Scientist: The target is the archaeal small ribosomal subunit protein eS17: MGRIKTALIKRVTNELVEKHKDSFTKDYEENKAIVENFADIPSKKLKNIIAGYVTRLVKNTKEI

The starting nanobody, numbered sequentially along its chain, is: QVQLQESGGGLVQPGGSLRLSCAASGFTFSDYTMSWVRQAPEKGLEWVSTISSYRDRTYYKDSVKGRFTVSRDNAKNTLYLQMNSLKPEDAAQYYCARTLIFLPGYEDPEIDLRGQGTQVTVSS

Predicted complex (target, then binder):
Amino acid sequence: MGRIKTALIKRVTNELVEKHKDSFTKDYEENKAIVENFADIPSKKLKNIIAGYVTRLVKNTKEI
Amino acid sequence: QVQLQESGGGLVQPGGSLRLSCAASGFTFSDYTMSWVRQAPEKGLEWVSTISSYRDRTYYKDSVKGRFTVSRDNAKNTLYLQMNSLKPEDAAQYYCARTLIFLPGYEDPEIDLRGQGTQVTVSS
Repeated sequence: MGRIKTALIKRVTNELVEKHKDSFTKDYEENKAIVENFADIPSKKLKNIIAGYVTRLVKNTKEI
Repeated sequence: QVQLQESGGGLVQPGGSLRLSCAASGFTFSDYTMSWVRQAPEKGLEWVSTISSYRDRTYYKDSVKGRFTVSRDNAKNTLYLQMNSLKPEDAAQYYCARTLIFLPGYEDPEIDLRGQGTQVTVSS
């Protein structure tokens, strides 16, 4: 975990949500599957981390 | 030791064909998404093509669609780029790249390993 930069994760999360915001939901398990449709991330661990960040960003944005 | 080594570049006439190869070693090749990127003089690094770890998805820069074909042989740990109908603007140093993240629609894959490159020259 310490070798995967938080800045990379946040940048990719922002790019995914900016481009596909109407596709993501507030549900982590749904977003795991949705991320696979929009990104190729061979590491399952990295994919799950990004899906978590996507879910948090969506929750914060859609609560406005 | 983790390594990528490109080969197959050369001089070709416009309209000609070349097949690039990339030999991977030191990691489980079949687990990784792989990309081809290129760099022409006085230009930044340009994405060309990406292939998923299980060959089920391939992606191409619009200017090379229909002319270039990316493929891989996971049993031989080798990535390929078949380049047909080559144009002067295709001339560049071509790099094989191991890819952490690829976002279709963005032309900037997240690369953690790159080879030394192989030169493709297209003479007019």

All structures and effects on binding are computed rather than measured.

What does Leu100Tyr/Gly105His/Tyr106Trp in the nanobody's CDR3 do?

Colleague: It is predicted to impair binding. Tyr106 originally lies against the target's Glu15 and Lys19 and hydrogen-bonds to the Glu15 backbone, while Leu100 and Gly105 only graze the surface. The larger replacements may crowd the loop, but the mutant cannot be placed reliably.

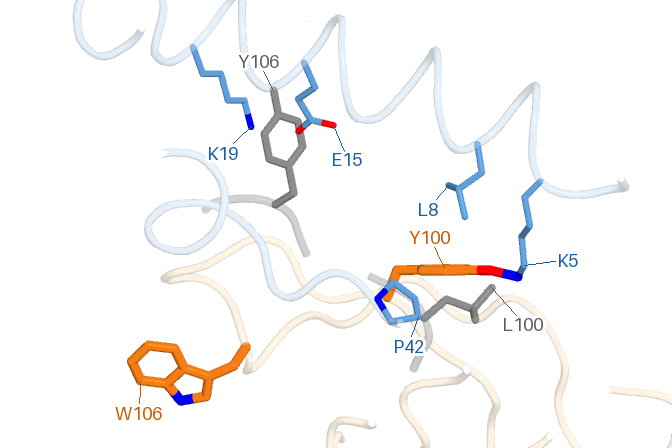
Leu100Tyr and Tyr106Trp with target Leu8, Glu15, Lys19 and Pro42, showing old side chains in gray, new ones in orange and target residues in blue. These views use one predicted model apiece and draw its polar contacts as dashes; the description keeps to bonds found in a majority of the models.

Scientist: And Tyr54Lys/Arg55Gly/Phe102Tyr?

Colleague: This mutant ranks about the same, so the parent sequence stays. CDR2 positions 54 and 55 have no lasting target contact before or after. Tyr102 keeps phenylalanine's backbone hydrogen bond with target Asp40 and also rests against that residue, while the binder's Tyr106 loses its hydrogen bond.

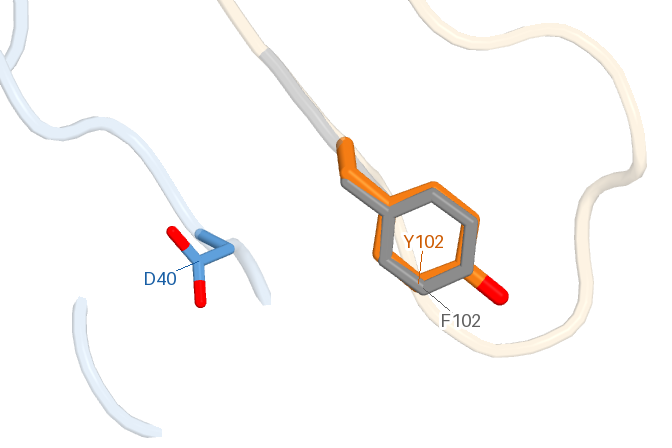
Phe102Tyr beside target Asp40.

Scientist: What about more aromatics in CDR3, with Ile101Phe/Pro104Tyr?

Colleague: They are predicted to be harmless but no better, and are not kept. Phe101 retains isoleucine's contacts with target Leu8, Val12 and Ile41 but loses Leu46. Where proline hardly reached the target, Tyr104 lies along Asn37 through Asp40 and bonds backbone to backbone with Phe38. Packing lost at the binder's Thr33 and Leu103 may offset that gain.

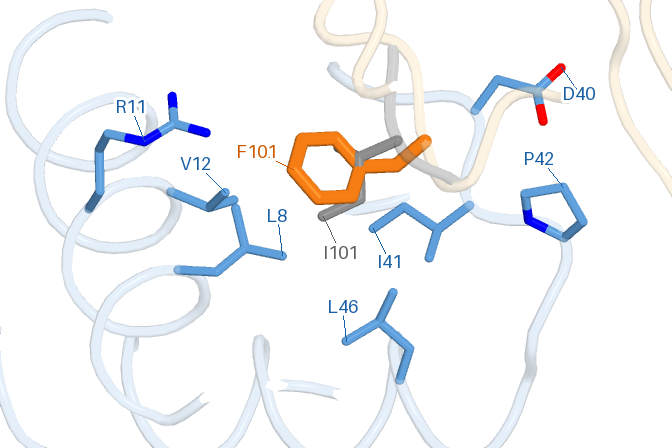
Ile101Phe among target Leu8, Val12, Ile41 and Leu46.

Scientist: How does Phe102Leu/Tyr106Ile fare?

Colleague: It is expected to be a weaker binder. Aromatic rings disappear from the positions facing target Asp40 and the Glu15 and Lys19 pair. With no dependable model of the complex, neither mutation can be singled out.

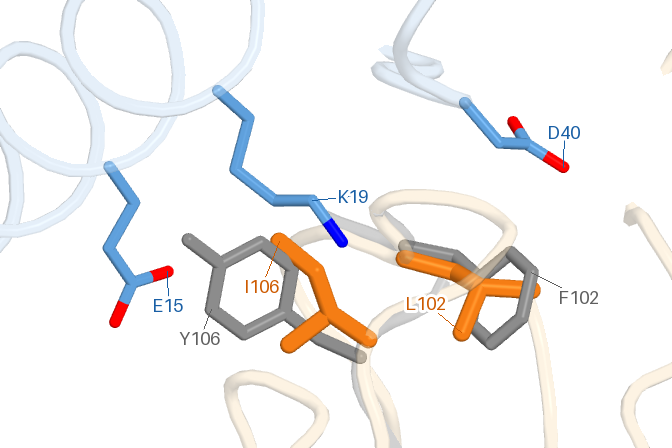
Tyr106Ile and Phe102Leu with target Glu15, Lys19 and Asp40.

Scientist: And Ile101Val/Pro104Arg/Glu110Asp?

Colleague: That combination is predicted to boost binding and becomes the parent sequence. Arg104 hydrogen-bonds to the target backbone at Glu36 and Asn37, rests on Phe38 and pairs with its backbone. Arginine offers long-reaching hydrogen-bond donors that proline lacks, which plausibly suits the end of this target helix. The smaller Val101 keeps only target Val12 and Ile41, and Asp110 preserves the salt bridge to target Arg11. The individual contributions remain unresolved.

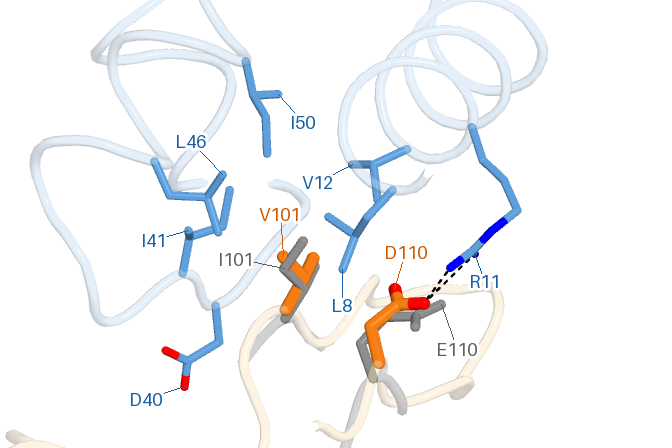
Ile101Val and Glu110Asp with target Leu8, Arg11, Val12 and Ile41.

Scientist: What happens with Thr33His/Asp110Phe?

Colleague: The ranking hardly moves, and the parent sequence stands. In CDR1, His33 reproduces threonine's contacts with target Asp40 and Pro42. Phe110 trades the salt bridge for packing against target Leu8, Arg11 and Val12. The binder's Arg57 and Tyr59 gain polar contacts with Asp40, which may compensate.

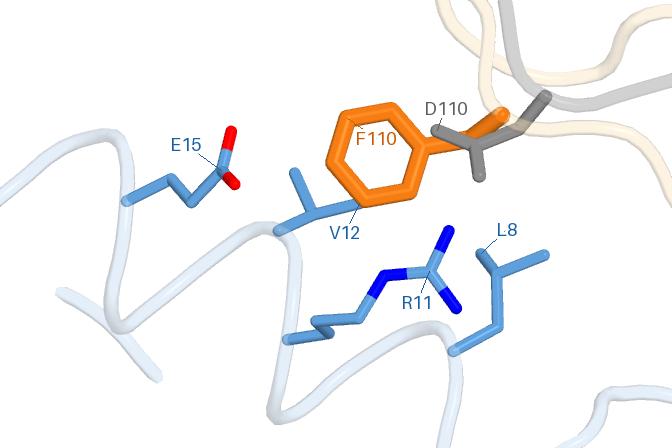
Asp110Phe with target Leu8, Arg11 and Val12.

Scientist: And Phe102Tyr/Asp110Glu?

Colleague: This pair is predicted to be helpful, and both mutations carry forward. Position 102 keeps its backbone bond with target Asp40, and position 110 its contacts with target Leu8 and Arg11. What is new is a salt bridge from the binder's Arg104 to Asp40, so the benefit may come indirectly, through how the loop sits.

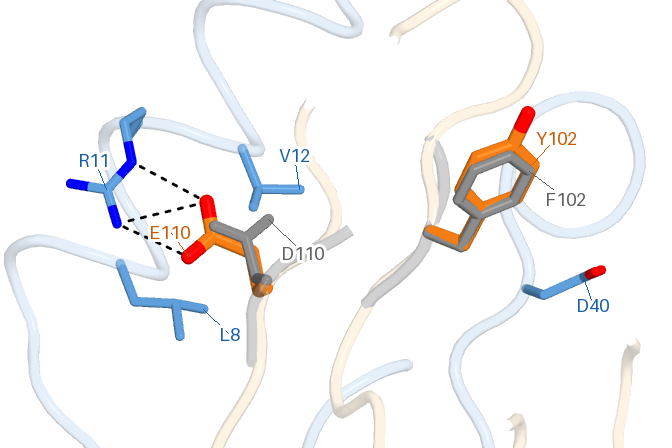
Asp110Glu and Phe102Tyr with target Leu8, Arg11 and Asp40.

Scientist: What does Tyr102Arg/Tyr106His do?

Colleague: It ranks far worse. The parent sequence's tyrosines engage target Asp40, Glu15 and Lys19, whereas the mutant finds no convincing placement. An arginine near Asp40 might look attractive, but the hydrogen bond at 102 uses the backbone, so a new side chain need not reach the acid.

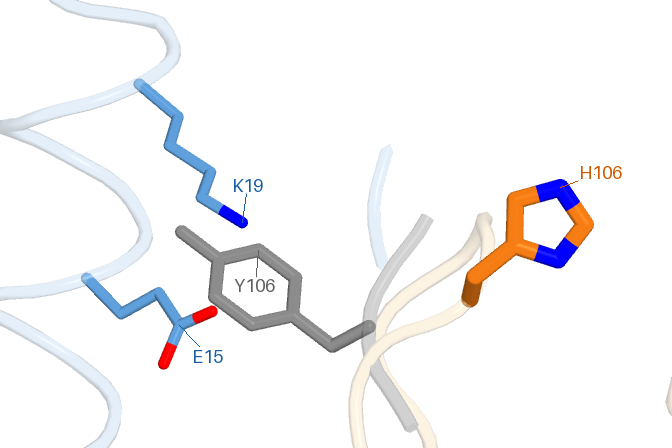
Tyr106His beside target Glu15 and Lys19.

Scientist: How about Leu103Ile/Tyr106Gly?

Colleague: It is predicted to improve binding and becomes the parent sequence. Ile103 keeps leucine's contacts with target Glu15 and Leu16 and adds Val12, suggesting that branching nearer the backbone fits this helix face. Gly106 gives up tyrosine's hydrogen bond and packing, merely brushing target Lys19. Those contacts appear dispensable here, and glycine's flexibility may help the loop settle.

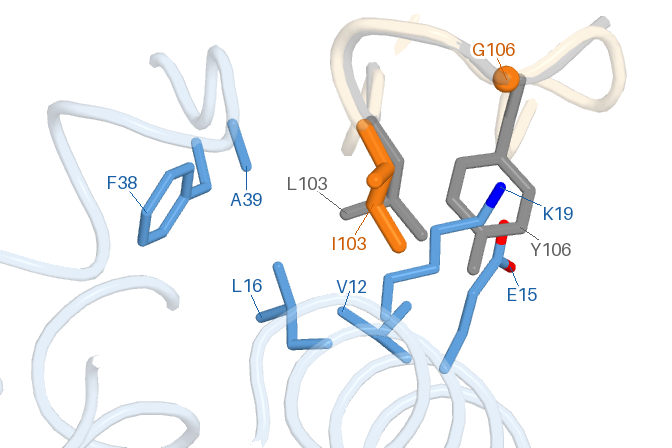
Leu103Ile and Tyr106Gly with target Val12, Glu15, Leu16 and Lys19.

Scientist: And Arg104Gly/Gly106Thr/Glu110Asp?

Colleague: The mutant is expected to be a much weaker binder. Gly104 retains the backbone bond to target Phe38 but loses arginine's bonds to Glu36 and Asn37, its packing and its Asp40 salt bridge. Thr106 gains contact with target Glu15 and Lys19, while the shorter Asp110 loses target Val12. Removing arginine is a likely cause, though not an isolated one.

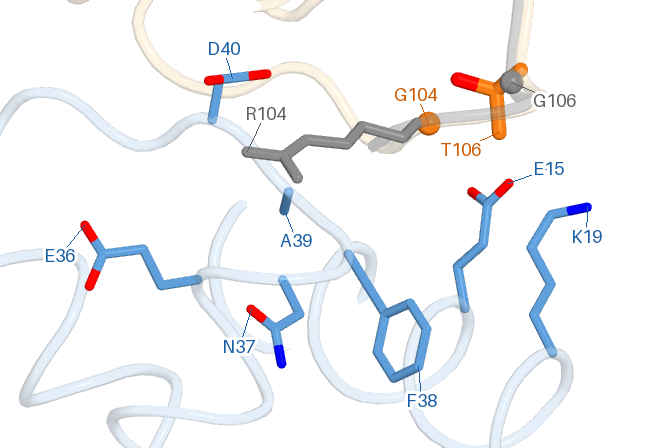
Arg104Gly and Gly106Thr with target Glu15, Lys19 and Glu36 through Asp40.

Scientist: What about Val101Ile/Ile103Leu/Arg104Pro?

Colleague: These reversions are predicted to diminish binding sharply. Ile101 regains target Leu8 and Leu46, but Leu103 exchanges target Val12 and Leu16 for Ala39. Proline has neither a backbone NH nor a charge, and all the polar bonds at 104 vanish. The binder's Glu107 also comes close to target Glu15, which may repel it.

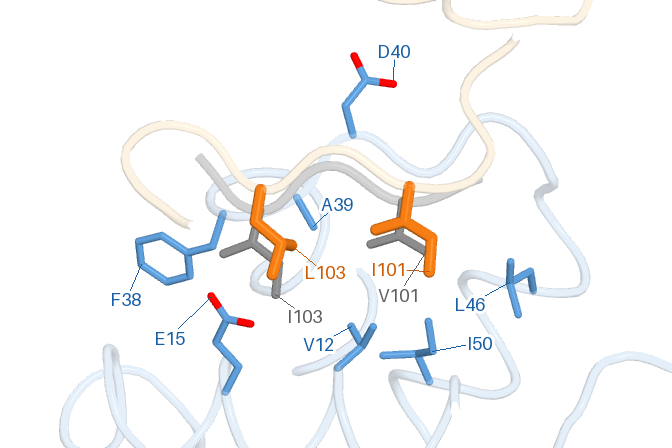
Val101Ile and Ile103Leu with target Val12, Glu15, Ala39 and Leu46.

Scientist: In CDR1 and CDR2, what does Tyr32Arg/Tyr54Gln do?

Colleague: It is predicted to be harmful. Either residue at 32 only skims target Pro42, and neither at 54 holds a steady contact, so the contacts do not explain the drop.

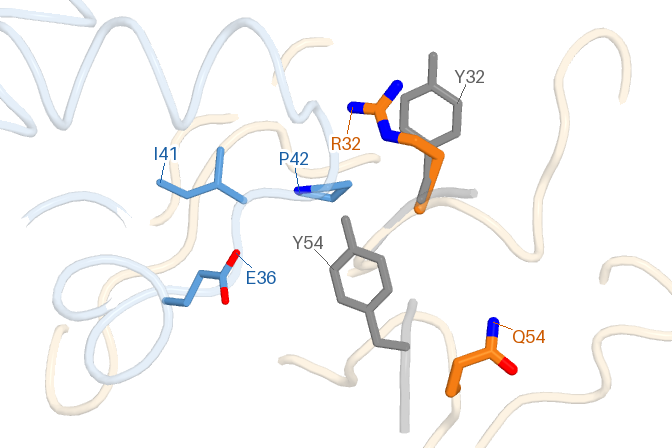
Tyr32Arg and Tyr54Gln with target Glu36, Ile41 and Pro42.

Scientist: And Asp31Ile/Tyr54His/Glu110Asn?

Colleague: That mutant ranks much worse than the parent sequence. Positions 31 and 54 still make little or no contact. Asn110 replaces the salt bridge to target Arg11 with a hydrogen bond and no longer reaches Val12. Losing both charge and reach may matter, although the other mutations could contribute.

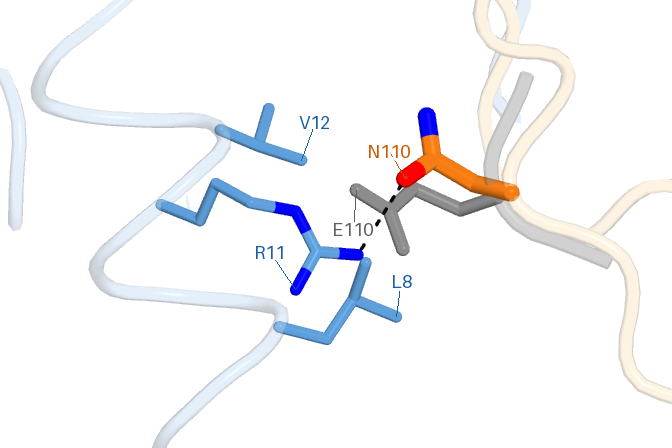
Glu110Asn with target Leu8, Arg11 and Val12.

Scientist: How does Val101Arg/Arg104Lys compare?

Colleague: It is predicted to impair binding severely, and no reliable complex emerges. Arg101 puts a long, charged side chain where valine meets the target's hydrophobic Val12 and Ile41, probably a poor match. Lys104 stays positive but lacks arginine's broad array of hydrogen-bond donors.

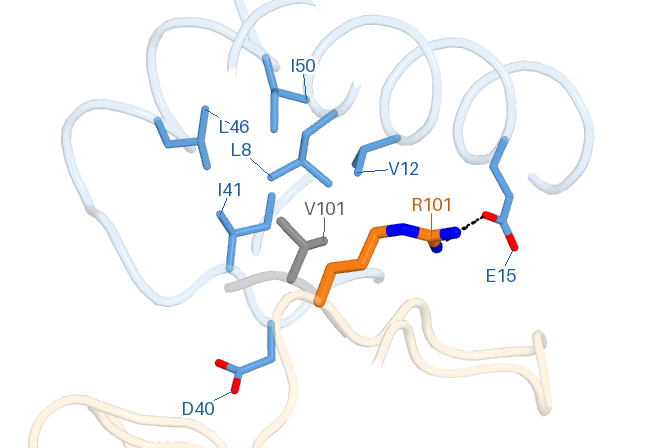
Val101Arg among target Leu8, Val12, Ile41 and Leu46.

Scientist: And Tyr54Asn/Gly106Gln/Glu110Met?

Colleague: A much weaker binder is expected. Met110 still lies against target Leu8, Arg11 and Val12 but cannot form the salt bridge. Gln106 only grazes the target, and Asn54 makes no stable contact. Since phenylalanine at 110 was tolerated in an earlier combination, charge may not be the whole explanation, and losing Gly106 or Tyr54 may also matter.

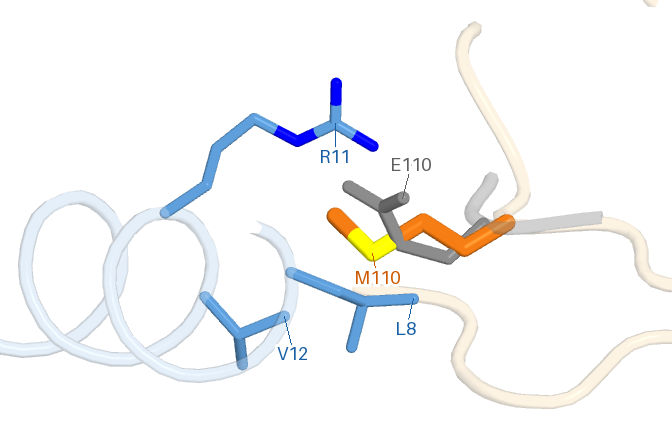
Glu110Met with target Leu8, Arg11 and Val12.

Scientist: What about Val101Ile/Ile103Leu, with Arg104 left in place?

Colleague: It ranks worse. Ile101 again adds target Leu8 and Leu46, yet the binder's Leu103 and Glu110 both lose target Val12, so extra contact at one position may cost its neighbors theirs. The drop is smaller than when Arg104Pro accompanies this pair, which supports a contribution from arginine over proline.

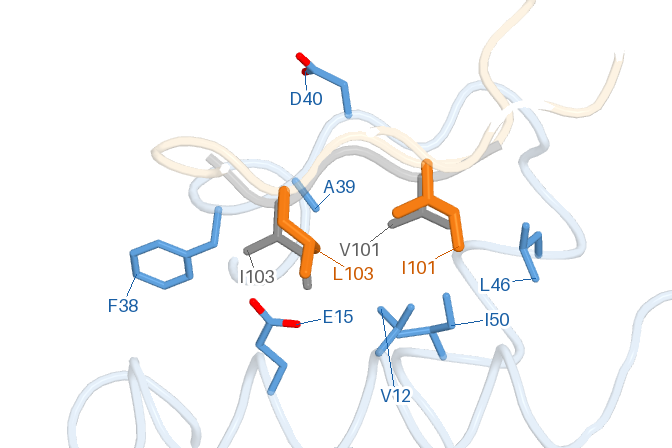
Val101Ile and Ile103Leu with target Val12, Glu15 and Leu46.

Scientist: And Val101Asn/Ile103Asn?

Colleague: This pair is predicted to be very harmful, leaving no trustworthy bound arrangement. The parent sequence's side chains cover target Val12, Leu16 and Ile41. Polar amides would probably have to shed water there without finding hydrogen-bond partners.

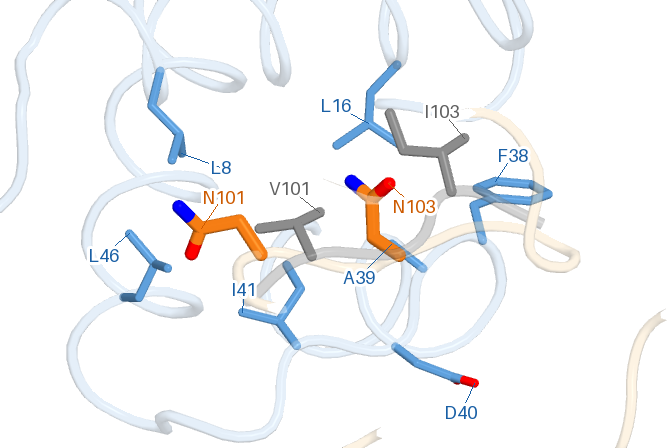
Val101Asn and Ile103Asn laid onto the parent sequence's pose, with target Leu8, Leu16, Ile41 and Leu46.

Scientist: What does Tyr54Pro/Val101Leu do?

Colleague: It is predicted to diminish binding greatly. Leu101 still meets target Val12 and Ile41, but the binder's Ile103 and Glu110 lose Val12, as though the larger residue displaced them. Pro54 has no persistent target contact, though it could distort CDR2.

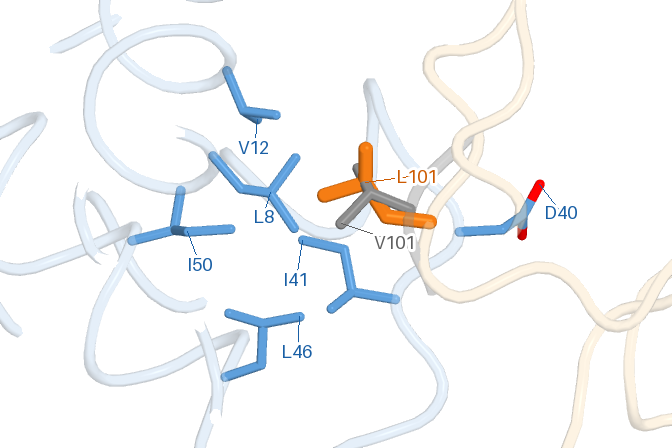
Val101Leu among target Leu8, Val12, Ile41 and Leu46.

Scientist: And Tyr102Leu/Ile103Leu/Arg104Ile?

Colleague: The mutant ranks far worse. Backbone bonds to target Asp40 and Phe38 survive, and Ile104 rests against Phe38 and Ala39. However, arginine's side-chain hydrogen bonds and salt bridge are gone, and Leu103 loses target Val12. Backbone pairing and nonpolar contact apparently cannot make up the difference.

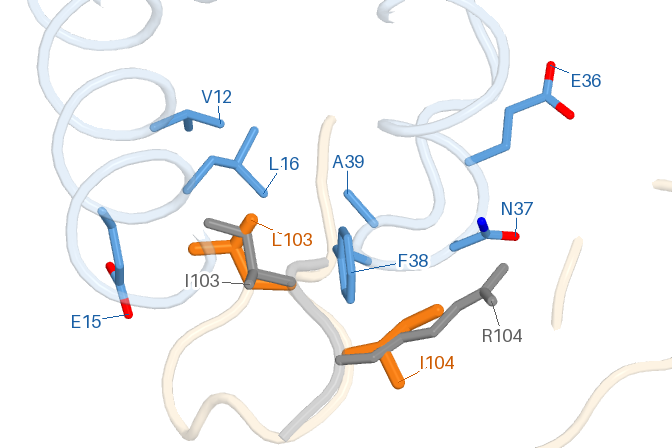
Arg104Ile and Ile103Leu with target Val12, Leu16 and Glu36 through Ala39.

Scientist: Which design ranks best overall?

Colleague: The one carrying Ile101Val/Phe102Tyr/Leu103Ile/Pro104Arg/Tyr106Gly, with position 110 back at its original glutamate. It ranks far better than the start, and its predicted interface is moderately confident. Its sequence is: QVQLQESGGGLVQPGGSLRLSCAASGFTFSDYTMSWVRQAPEKGLEWVSTISSYRDRTYYKDSVKGRFTVSRDNAKNTLYLQMNSLKPEDAAQYYCARTLVYIRGGEDPEIDLRGQGTQVTVSS

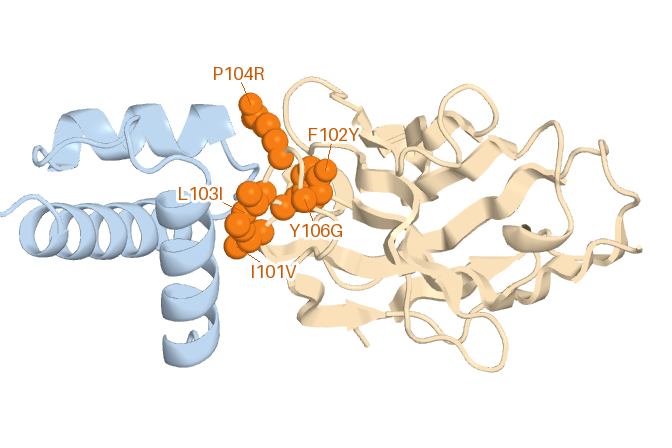
The whole final complex, with the target pale blue, the binder pale orange and side chains that differ from the start as orange spheres.

Scientist: So what does this target want from a binder?

Colleague: The predictions favor a CDR3 that covers a hydrophobic patch and hydrogen-bonds along the adjoining loop. Compact, beta-branched Val101 and Ile103 suit the patch formed by target Val12, Leu16 and Ile41. Tyr102 pairs with the backbone of target Asp40, while Arg104 bonds to the target backbone from Glu36 to Phe38 and forms a salt bridge with Asp40.

At 110, glutamate offers both a charge for target Arg11 and enough length to touch Leu8 and Val12. Glycine is favored at 106, at least alongside Ile103. Outside CDR3, Thr33 rests on target Pro42 and Tyr59 hydrogen-bonds to target Asp40.

The predictions argue against polar residues at 101 and 103, extra bulk at 101 in the final loop, and replacing Arg104. Mutants without an aromatic residue at 102 also rank worse, and even positions with little target contact are not always free to change. Because the mutations come in groups, these preferences are best supported as a combination.